# Designing an antibody Fv against a methylamine utilization protein

The target is a methylamine utilization protein from Candidatus Rokubacteria bacterium.

Target sequence: MTERIARLAALVPFGLLGLLQPAAAQDCKTTHEVEITFQGARGFKPRELHVRVGDCVRWVNETHIEHSAVAVDRSFHTGTLMPGSANVIKFDTPGDVPYTCGPHPPMVGKIVVEP

Starting design, numbered sequentially along each of VH and VL: VH: EVQLVQSGAEVKKPGASVKVSCKASGYSFLNYPLYWVRQAPGQGLEWIGEIMPVEDKTNFNEKFKSRATLTVDTSTSTAYLELSSLRSEDTAVYYCARLNGPIYWGQGTLVTVSS VL: DIQMTQSPSSLSASVGDRVTITCKASQNIGSFLAWFQQKPGKAPKGLIRSASSLLSGVPSRFSGSGSGTDFTLTISSLQPEDFATYYCQQSLSTVTTFGQGTKVEIK

In silico complex, binder last:
Amino acid sequence: MTERIARLAALVPFGLLGLLQPAAAQDCKTTHEVEITFQGARGFKPRELHVRVGDCVRWVNETHIEHSAVAVDRSFHTGTLMPGSANVIKFDTPGDVPYTCGPHPPMVGKIVVEP
Amino acid sequence: EVQLVQSGAEVKKPGASVKVSCKASGYSFLNYPLYWVRQAPGQGLEWIGEIMPVEDKTNFNEKFKSRATLTVDTSTSTAYLELSSLRSEDTAVYYCARLNGPIYWGQGTLVTVSS
Amino acid sequence: DIQMTQSPSSLSASVGDRVTITCKASQNIGSFLAWFQQKPGKAPKGLIRSASSLLSGVPSRFSGSGSGTDFTLTISSLQPEDFATYYCQQSLSTVTTFGQGTKVEIK
Repeated sequence: MTERIARLAALVPFGLLGLLQPAAAQDCKTTHEVEITFQGARGFKPRELHVRVGDCVRWVNETHIEHSAVAVDRSFHTGTLMPGSANVIKFDTPGDVPYTCGPHPPMVGKIVVEP
Repeated sequence: EVQLVQSGAEVKKPGASVKVSCKASGYSFLNYPLYWVRQAPGQGLEWIGEIMPVEDKTNFNEKFKSRATLTVDTSTSTAYLELSSLRSEDTAVYYCARLNGPIYWGQGTLVTVSS
Repeated sequence: DIQMTQSPSSLSASVGDRVTITCKASQNIGSFLAWFQQKPGKAPKGLIRSASSLLSGVPSRFSGSGSGTDFTLTISSLQPEDFATYYCQQSLSTVTTFGQGTKVEIK
């Protein structure tokens, strides 16, 4: 189903998503994807994602409401993800990075960054 | 390459204000917080506050909250610290930094407050 | 606010020594702790995040351990370039706090 990725790429909004585009400031080795599928504790898929230093993660909002991914230690914030939109965060530091959804704190996930 | 480049040294009289700039490059400016930290001569590190550019949201050390203002200009990827009602004990090197994830420090800005 | 207390405030050591610096948090901070090195006249440099995760380019003689309230930075074999002041920092709270620093001096 390329529609999810193609729609998000095609739906890169004229305004704020242009400011969220990773290419202006980031150089990703590999880009991994987390889907946001519903409002609930397991709404991030996968909930735990393993990446390597220099990789990026793309959060894709497949729901009809606003979401975000925000590190518990505030080390990153995707910004508000409108329905159908996405943003990319680069991970350059090894370690565990737990995160939540800003509007929906019970939604949790974790990025595990390996050397 | 991530860089945080700060404005030059300042000499101020008591009661004046100072505005220190921090121009960021090499990363997605909106998606990561910037921290302001100062260090008086011979002293340790003292946190002033943080700003999350995507939300334009600030958190302050209560000690500085009444005198400090943190702002960003997203079009230039530049953060600002303004400290008002300066006293001699505000003499310090002021740093901008990314903390809690990848760690980057600006080169520091010496602010000297003397009569 | 979460108070961070470092011990010792200073120490003297020789090249090749094993150096241990501790940091105690006033409440449980999990593993939300970083270590920094600072040389005179320079900006701080990150060493470790998340209590034990070594940052890129940091020599393997540096290691961090601990969780909860008690944390340790260890330099397994001190080198001439390691004479500096070391700080811990907690990142759990929105009010960021640093330890007071530990100066490592040549004996």

All structures and binding outcomes here are computed rather than measured, so they may be mistaken.

## Step 1: VL S91->M

Does VL S91->M compromise binding relative to the starting design?

Yes, predicted binding falls sharply. VL S91, in CDR-L3, only grazes target D73 and R74, and with methionine there is no reliably modelled complex. The longer side chain may lack room. The start remains the working design.

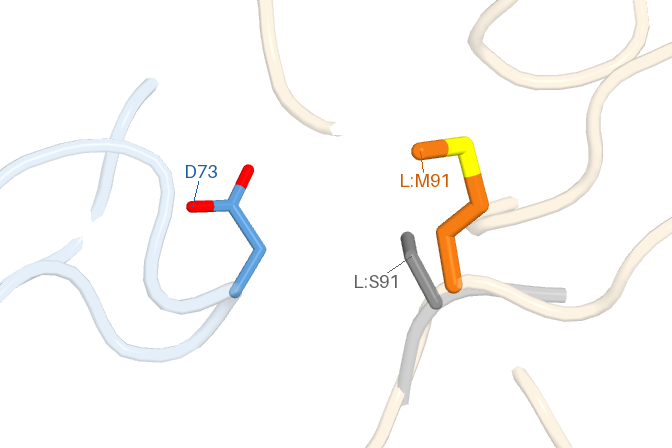
VL S91->M beside target D73, with the old side chain gray, the new one orange and target residues blue. These views use one predicted model apiece and draw its polar contacts as dashes; some don't hold up in repeat predictions, and the text doesn't count them.

## Step 2: VH G26->T / VH V54->T

Does this pair leave binding unchanged?

No, predicted binding goes far down, and both replacements are dropped. VH G26 in CDR-H1 brushes target A25, while VH V54 in CDR-H2 rests against target H77 and G79. The variant cannot be placed with confidence, so neither threonine can be singled out.

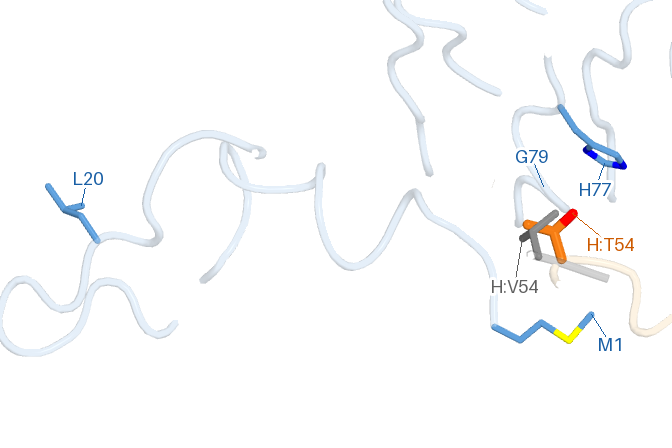
VH V54->T with target M1, L20, H77 and G79.

## Step 3: VH L99->A

Is the VH L99->A variant a poorer binder than the working design?

No, it is predicted to bind far better and becomes the working design. In CDR-H3, leucine makes no lasting target contact, and alanine only skims target S75. Elsewhere, VH R98 gains a salt bridge to target D92, VH N100 settles against target S75, and VL R49 trades a hydrogen bond to the target P94 backbone for one to that serine. Removing bulk probably lets the surrounding residues fit better.

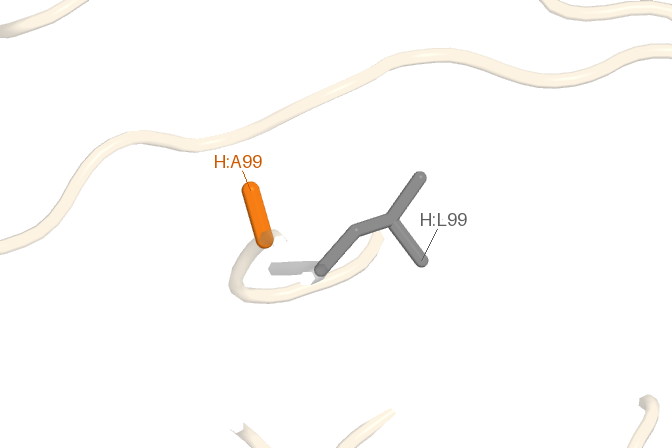
VH L99->A, with no target residue near enough to draw.

## Step 4: VH N100->W

Is the VH N100->W variant expected to keep, gain or lose binding?

It is expected to lose heavily and is discarded. VH N100 hydrogen-bonds to the backbone of target D73 and lies against target D73 and S75. Tryptophan yields no dependable structure of the complex, suggesting that its ring is too large for this polar spot.

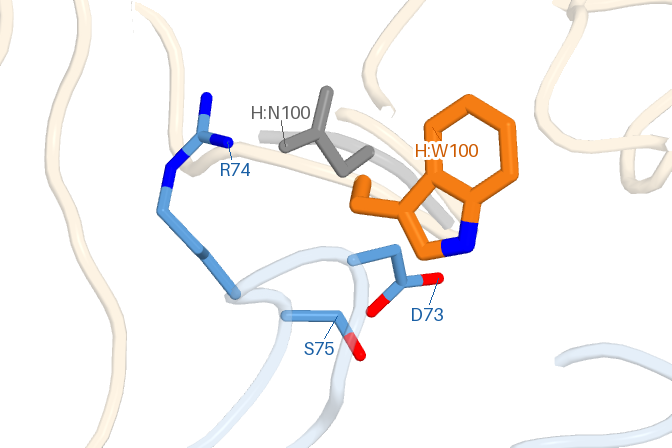
VH N100->W with target D73, R74 and S75.

## Step 5: VH N31->H / VL S93->A

Would you expect this pair to help the binder engage the target?

No, it is predicted to hinder engagement, and neither is kept. In CDR-H1, VH H31 preserves asparagine's hydrogen bonds to the backbone of target H77 and T78. In CDR-L3, however, VL A93 loses serine's backbone hydrogen bond to target R74, and VL T94 stops touching that arginine. This looser hold may be the cause, though the replacements are not separated.

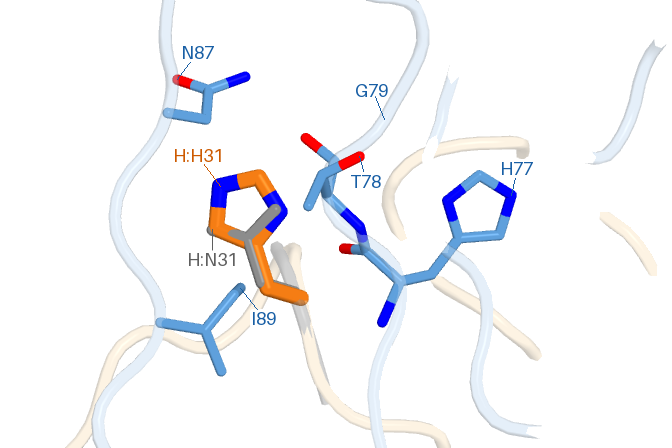
VH N31->H with target H77, T78 and I89.

## Step 6: VH S28->T / VH N31->S

Do these CDR-H1 replacements compromise binding relative to the working design?

No, they are a predicted improvement, and both carry forward. VH T28 hydrogen-bonds to target Q26, where serine simply packed. VH S31 keeps the backbone pairing with target H77 but gives up asparagine's other hydrogen bonds and its contact with target I89. VH P33 shifts from target S75 to F76, and the VH R98 salt bridge disappears. With such mixed changes, the credit belongs to the pair.

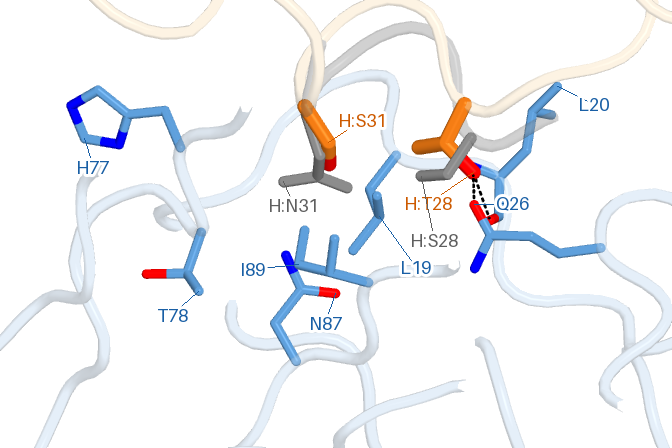
VH S28->T / VH N31->S with target Q26, H77, T78 and I89.

## Step 7: VH V54->I

Does VH V54->I leave binding unchanged?

No, computed binding goes down, so the working design keeps valine. Both side chains lie against target H77 and G79, and VH Y32 even gains contact with target F76. The contacts do not explain the decline.

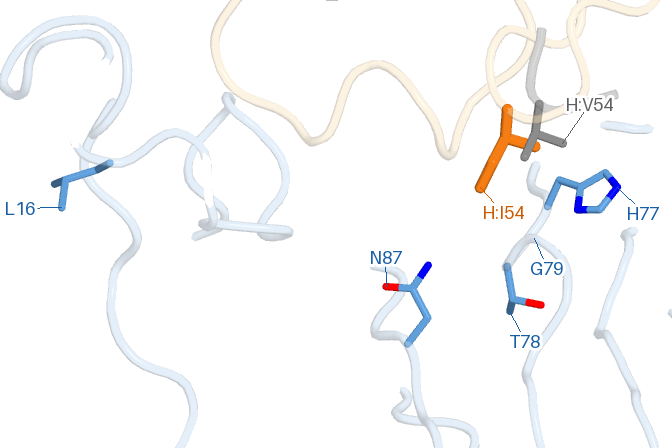
VH V54->I with target H77, T78 and G79.

## Step 8: VH P33->G

Is the VH P33->G variant a poorer binder than the working design?

No, it is modelled as a better binder and is adopted. Proline in CDR-H1 leans on target R74 and F76, whereas glycine forms a backbone-to-backbone hydrogen bond with target S75. VH Y32 and VH M52 now cover target F76. Glycine offers flexibility and the backbone NH that proline lacks, which plausibly allows the new pairing.

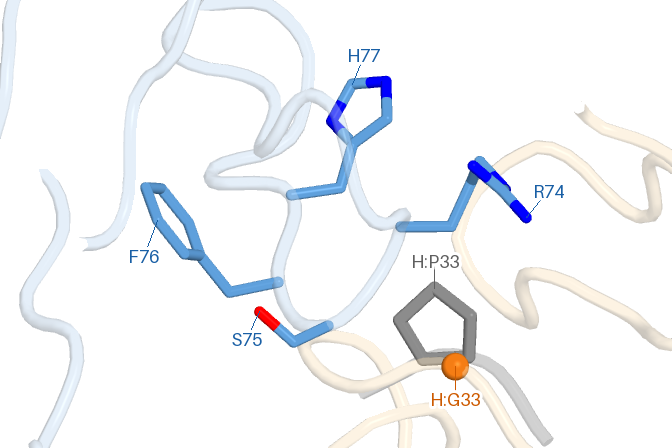
VH P33->G with target R74, S75, F76 and H77.

## Step 9: VH N100->D / VL T96->I

Should this variant keep, gain or lose binding?

A large loss is predicted, and the pair is rejected. VH D100 reaches target S75 and T93 but abandons the hydrogen bond to the target D73 backbone, perhaps because the two acids repel. In CDR-L3, VL I96 lacks the hydroxyl with which threonine bonds to target R74. VH G33 also loses its pairing with target S75. Either replacement could contribute.

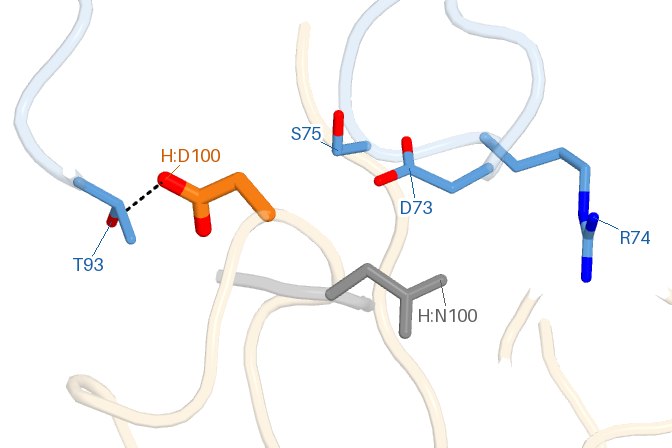
VH N100->D with target D73, R74, S75 and T93.

## Step 10: VH E50->Y / VL L92->R

Would you expect these replacements to help engagement?

No, they are predicted to hinder it severely and are set aside. VH E50 in CDR-H2 forms a salt bridge with target R74, while tyrosine merely lies alongside it. VL R92 in CDR-L3 loses leucine's backbone hydrogen bond to the same arginine. Removing a negative charge and adding a positive one probably makes this pocket less welcoming, although their shares are unknown.

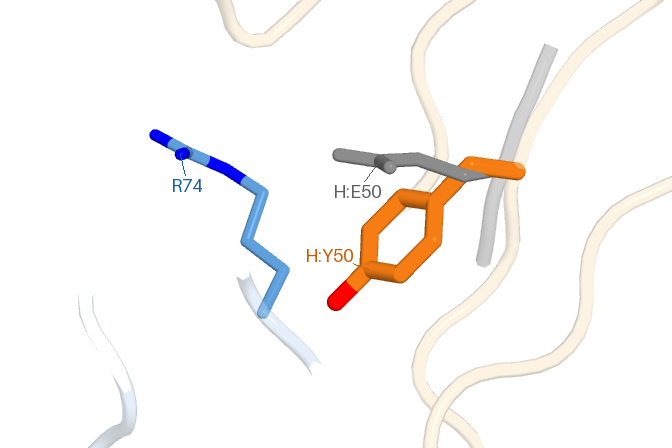
VH E50->Y with target R74.

## Step 11: VL F32->G / VL S93->T

Does this pair compromise binding?

Yes, predicted binding weakens, and the working design stands. The VL F32 ring in CDR-L1 covers target V72, D73 and P98, and glycine keeps none of that contact. VL T93 retains its backbone hydrogen bond to target R74, though VL L92 loses its own. The missing ring is a plausible cause, but its removal is not tested alone.

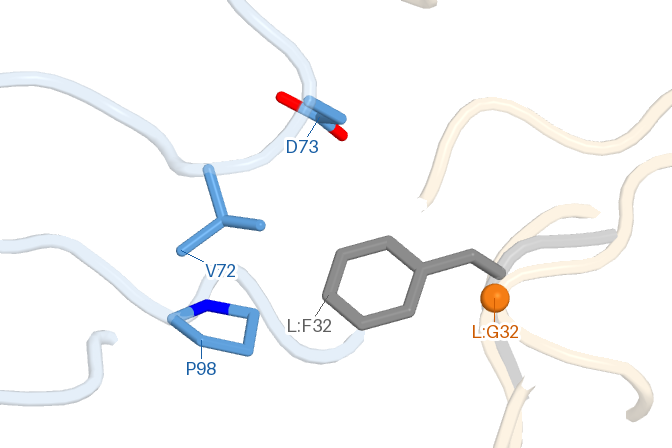
VL F32->G with target V72, D73 and P98.

## Step 12: VH S31->N / VH V54->I

Do these replacements leave binding unchanged?

No, predicted binding goes up, and both join the working design. The restored VH N31 regains a hydrogen bond to the target H77 backbone and contact with target I89. VH I54 touches target H77 and G79 as valine does, while VH Y27 and VH Y32 close against target Q26. Isoleucine alone is unfavorable in step 7, so its effect may depend on its surroundings, or asparagine may outweigh it.

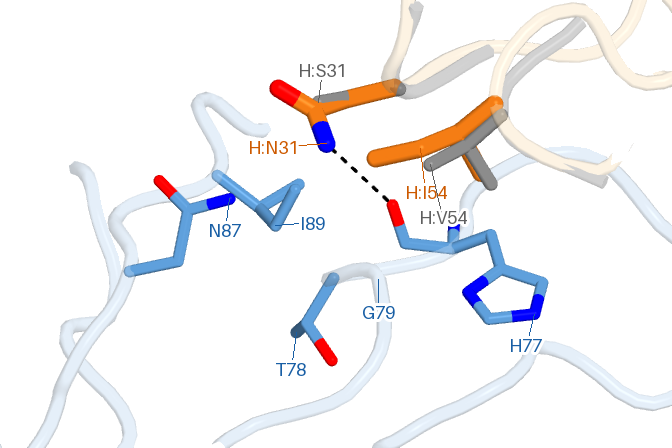
VH S31->N / VH V54->I with target H77, G79 and I89.

## Step 13: VH N100->D

Is the VH N100->D variant a poorer binder than the working design?

Yes, it is predicted to be poorer, so asparagine stays. Aspartate again hydrogen-bonds to target T93 and leaves target D73, consistent with charge repulsion. VH Y32 also loses packing against target Q26 and F76. The setback is smaller than in step 9, hinting that VL T96->I adds harm there, though the backgrounds differ.

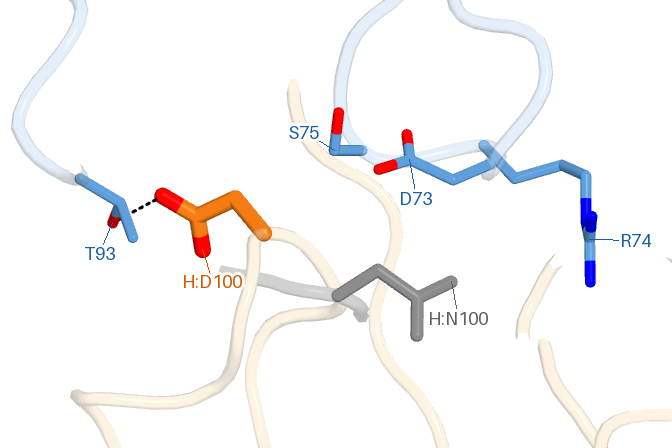
VH N100->D with target D73, R74, S75 and T93.

## Step 14: VH G26->S

Is the VH G26->S variant likely to keep, gain or lose binding?

It is expected to keep about the same binding, and glycine is retained. A glancing contact with target Q26 gives way to equally faint ones with target A24 and A25. VH Y27 and VH Y32 lose their packing against target Q26 at no evident cost, suggesting that this packing matters little.

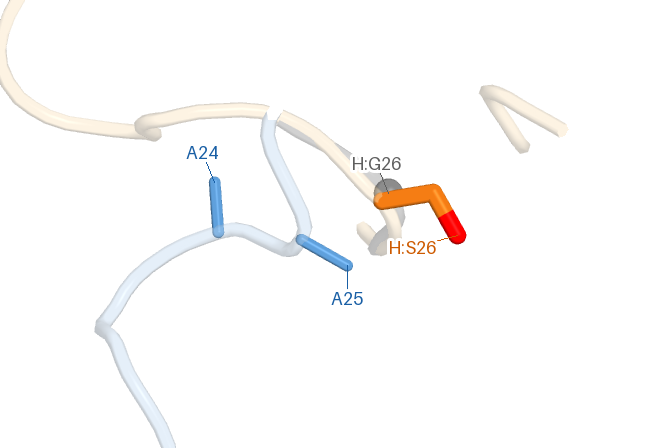
VH G26->S with target A24 and A25.

## Step 15: VH E50->Q

Would you expect VH E50->Q to help the binder engage the target?

No, modelled engagement is far worse, and glutamate stays. Glutamine is similar in size and hydrogen-bonds to target R74, but cannot form the salt bridge. VH Y27 and VH Y32 also let go of target Q26, and a regained bridge from VH R98 to target D92 does not compensate. Together with step 10, this points to a need for the negative charge.

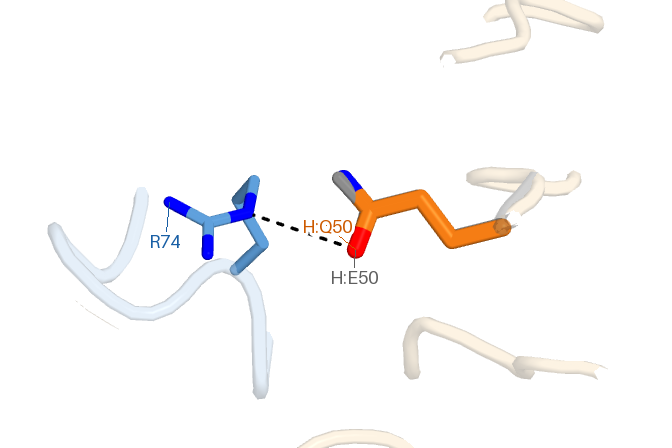
VH E50->Q with target R74.

## Step 16: VL S93->E

Does VL S93->E compromise binding relative to the working design?

Yes, predicted binding declines, and serine remains. Glutamate keeps the backbone hydrogen bond to target R74 but adds no salt bridge. VH Y27 and VH Y32 lose packing against target Q26, yet the same loss is harmless in step 14, so the contacts leave this result unexplained.

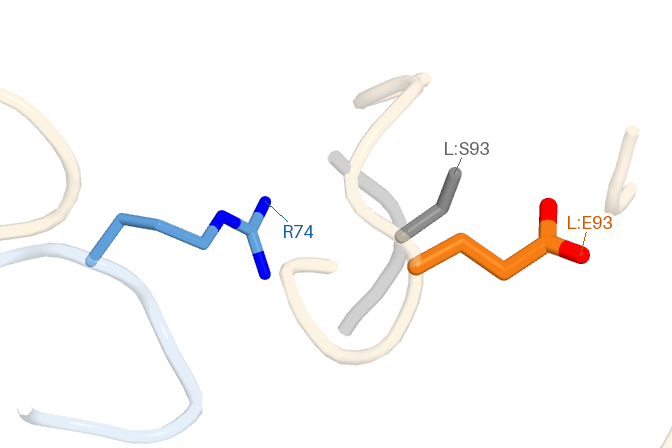
VL S93->E with target R74.

## The final design: VH S28->T / VH P33->G / VH V54->I / VH L99->A

The best design is the one from step 12. It is predicted to bind far better than the start, with a confidently modelled interface.

Final sequence: VH: EVQLVQSGAEVKKPGASVKVSCKASGYTFLNYGLYWVRQAPGQGLEWIGEIMPIEDKTNFNEKFKSRATLTVDTSTSTAYLELSSLRSEDTAVYYCARANGPIYWGQGTLVTVSS VL: DIQMTQSPSSLSASVGDRVTITCKASQNIGSFLAWFQQKPGKAPKGLIRSASSLLSGVPSRFSGSGSGTDFTLTISSLQPEDFATYYCQQSLSTVTTFGQGTKVEIK

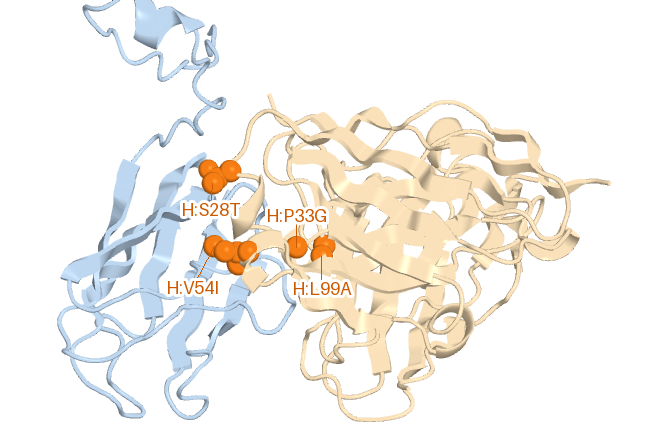
The whole final complex, with the target pale blue, the binder pale orange and side chains that differ from the start as orange spheres.

## What this target wants from a binder

The predictions favor a firm hold on the target loop from V72 to H77. Target R74 is best met by an acid at VH 50, supported by the VL T96 hydroxyl and the backbone of VL 91 to 93. Target D73 suits a neutral amide at VH 100, a positive charge at framework position VL 49 and an aromatic ring at VL 32.

They also favor small residues where bulk seems to obstruct the fit: alanine at VH 99, the largest predicted gain, and glycine at VH 33. Hydrogen-bonding VH T28 and VH N31 and hydrophobic VH I54 extend the interface, though each gains only as part of a pair.

The predictions argue against neutralizing VH 50, placing an acid or a large ring at VH 100, and putting methionine at VL 91 or glutamate at VL 93. On the less direct evidence of paired replacements, they also discourage removing the VL F32 ring or the VL T96 hydroxyl.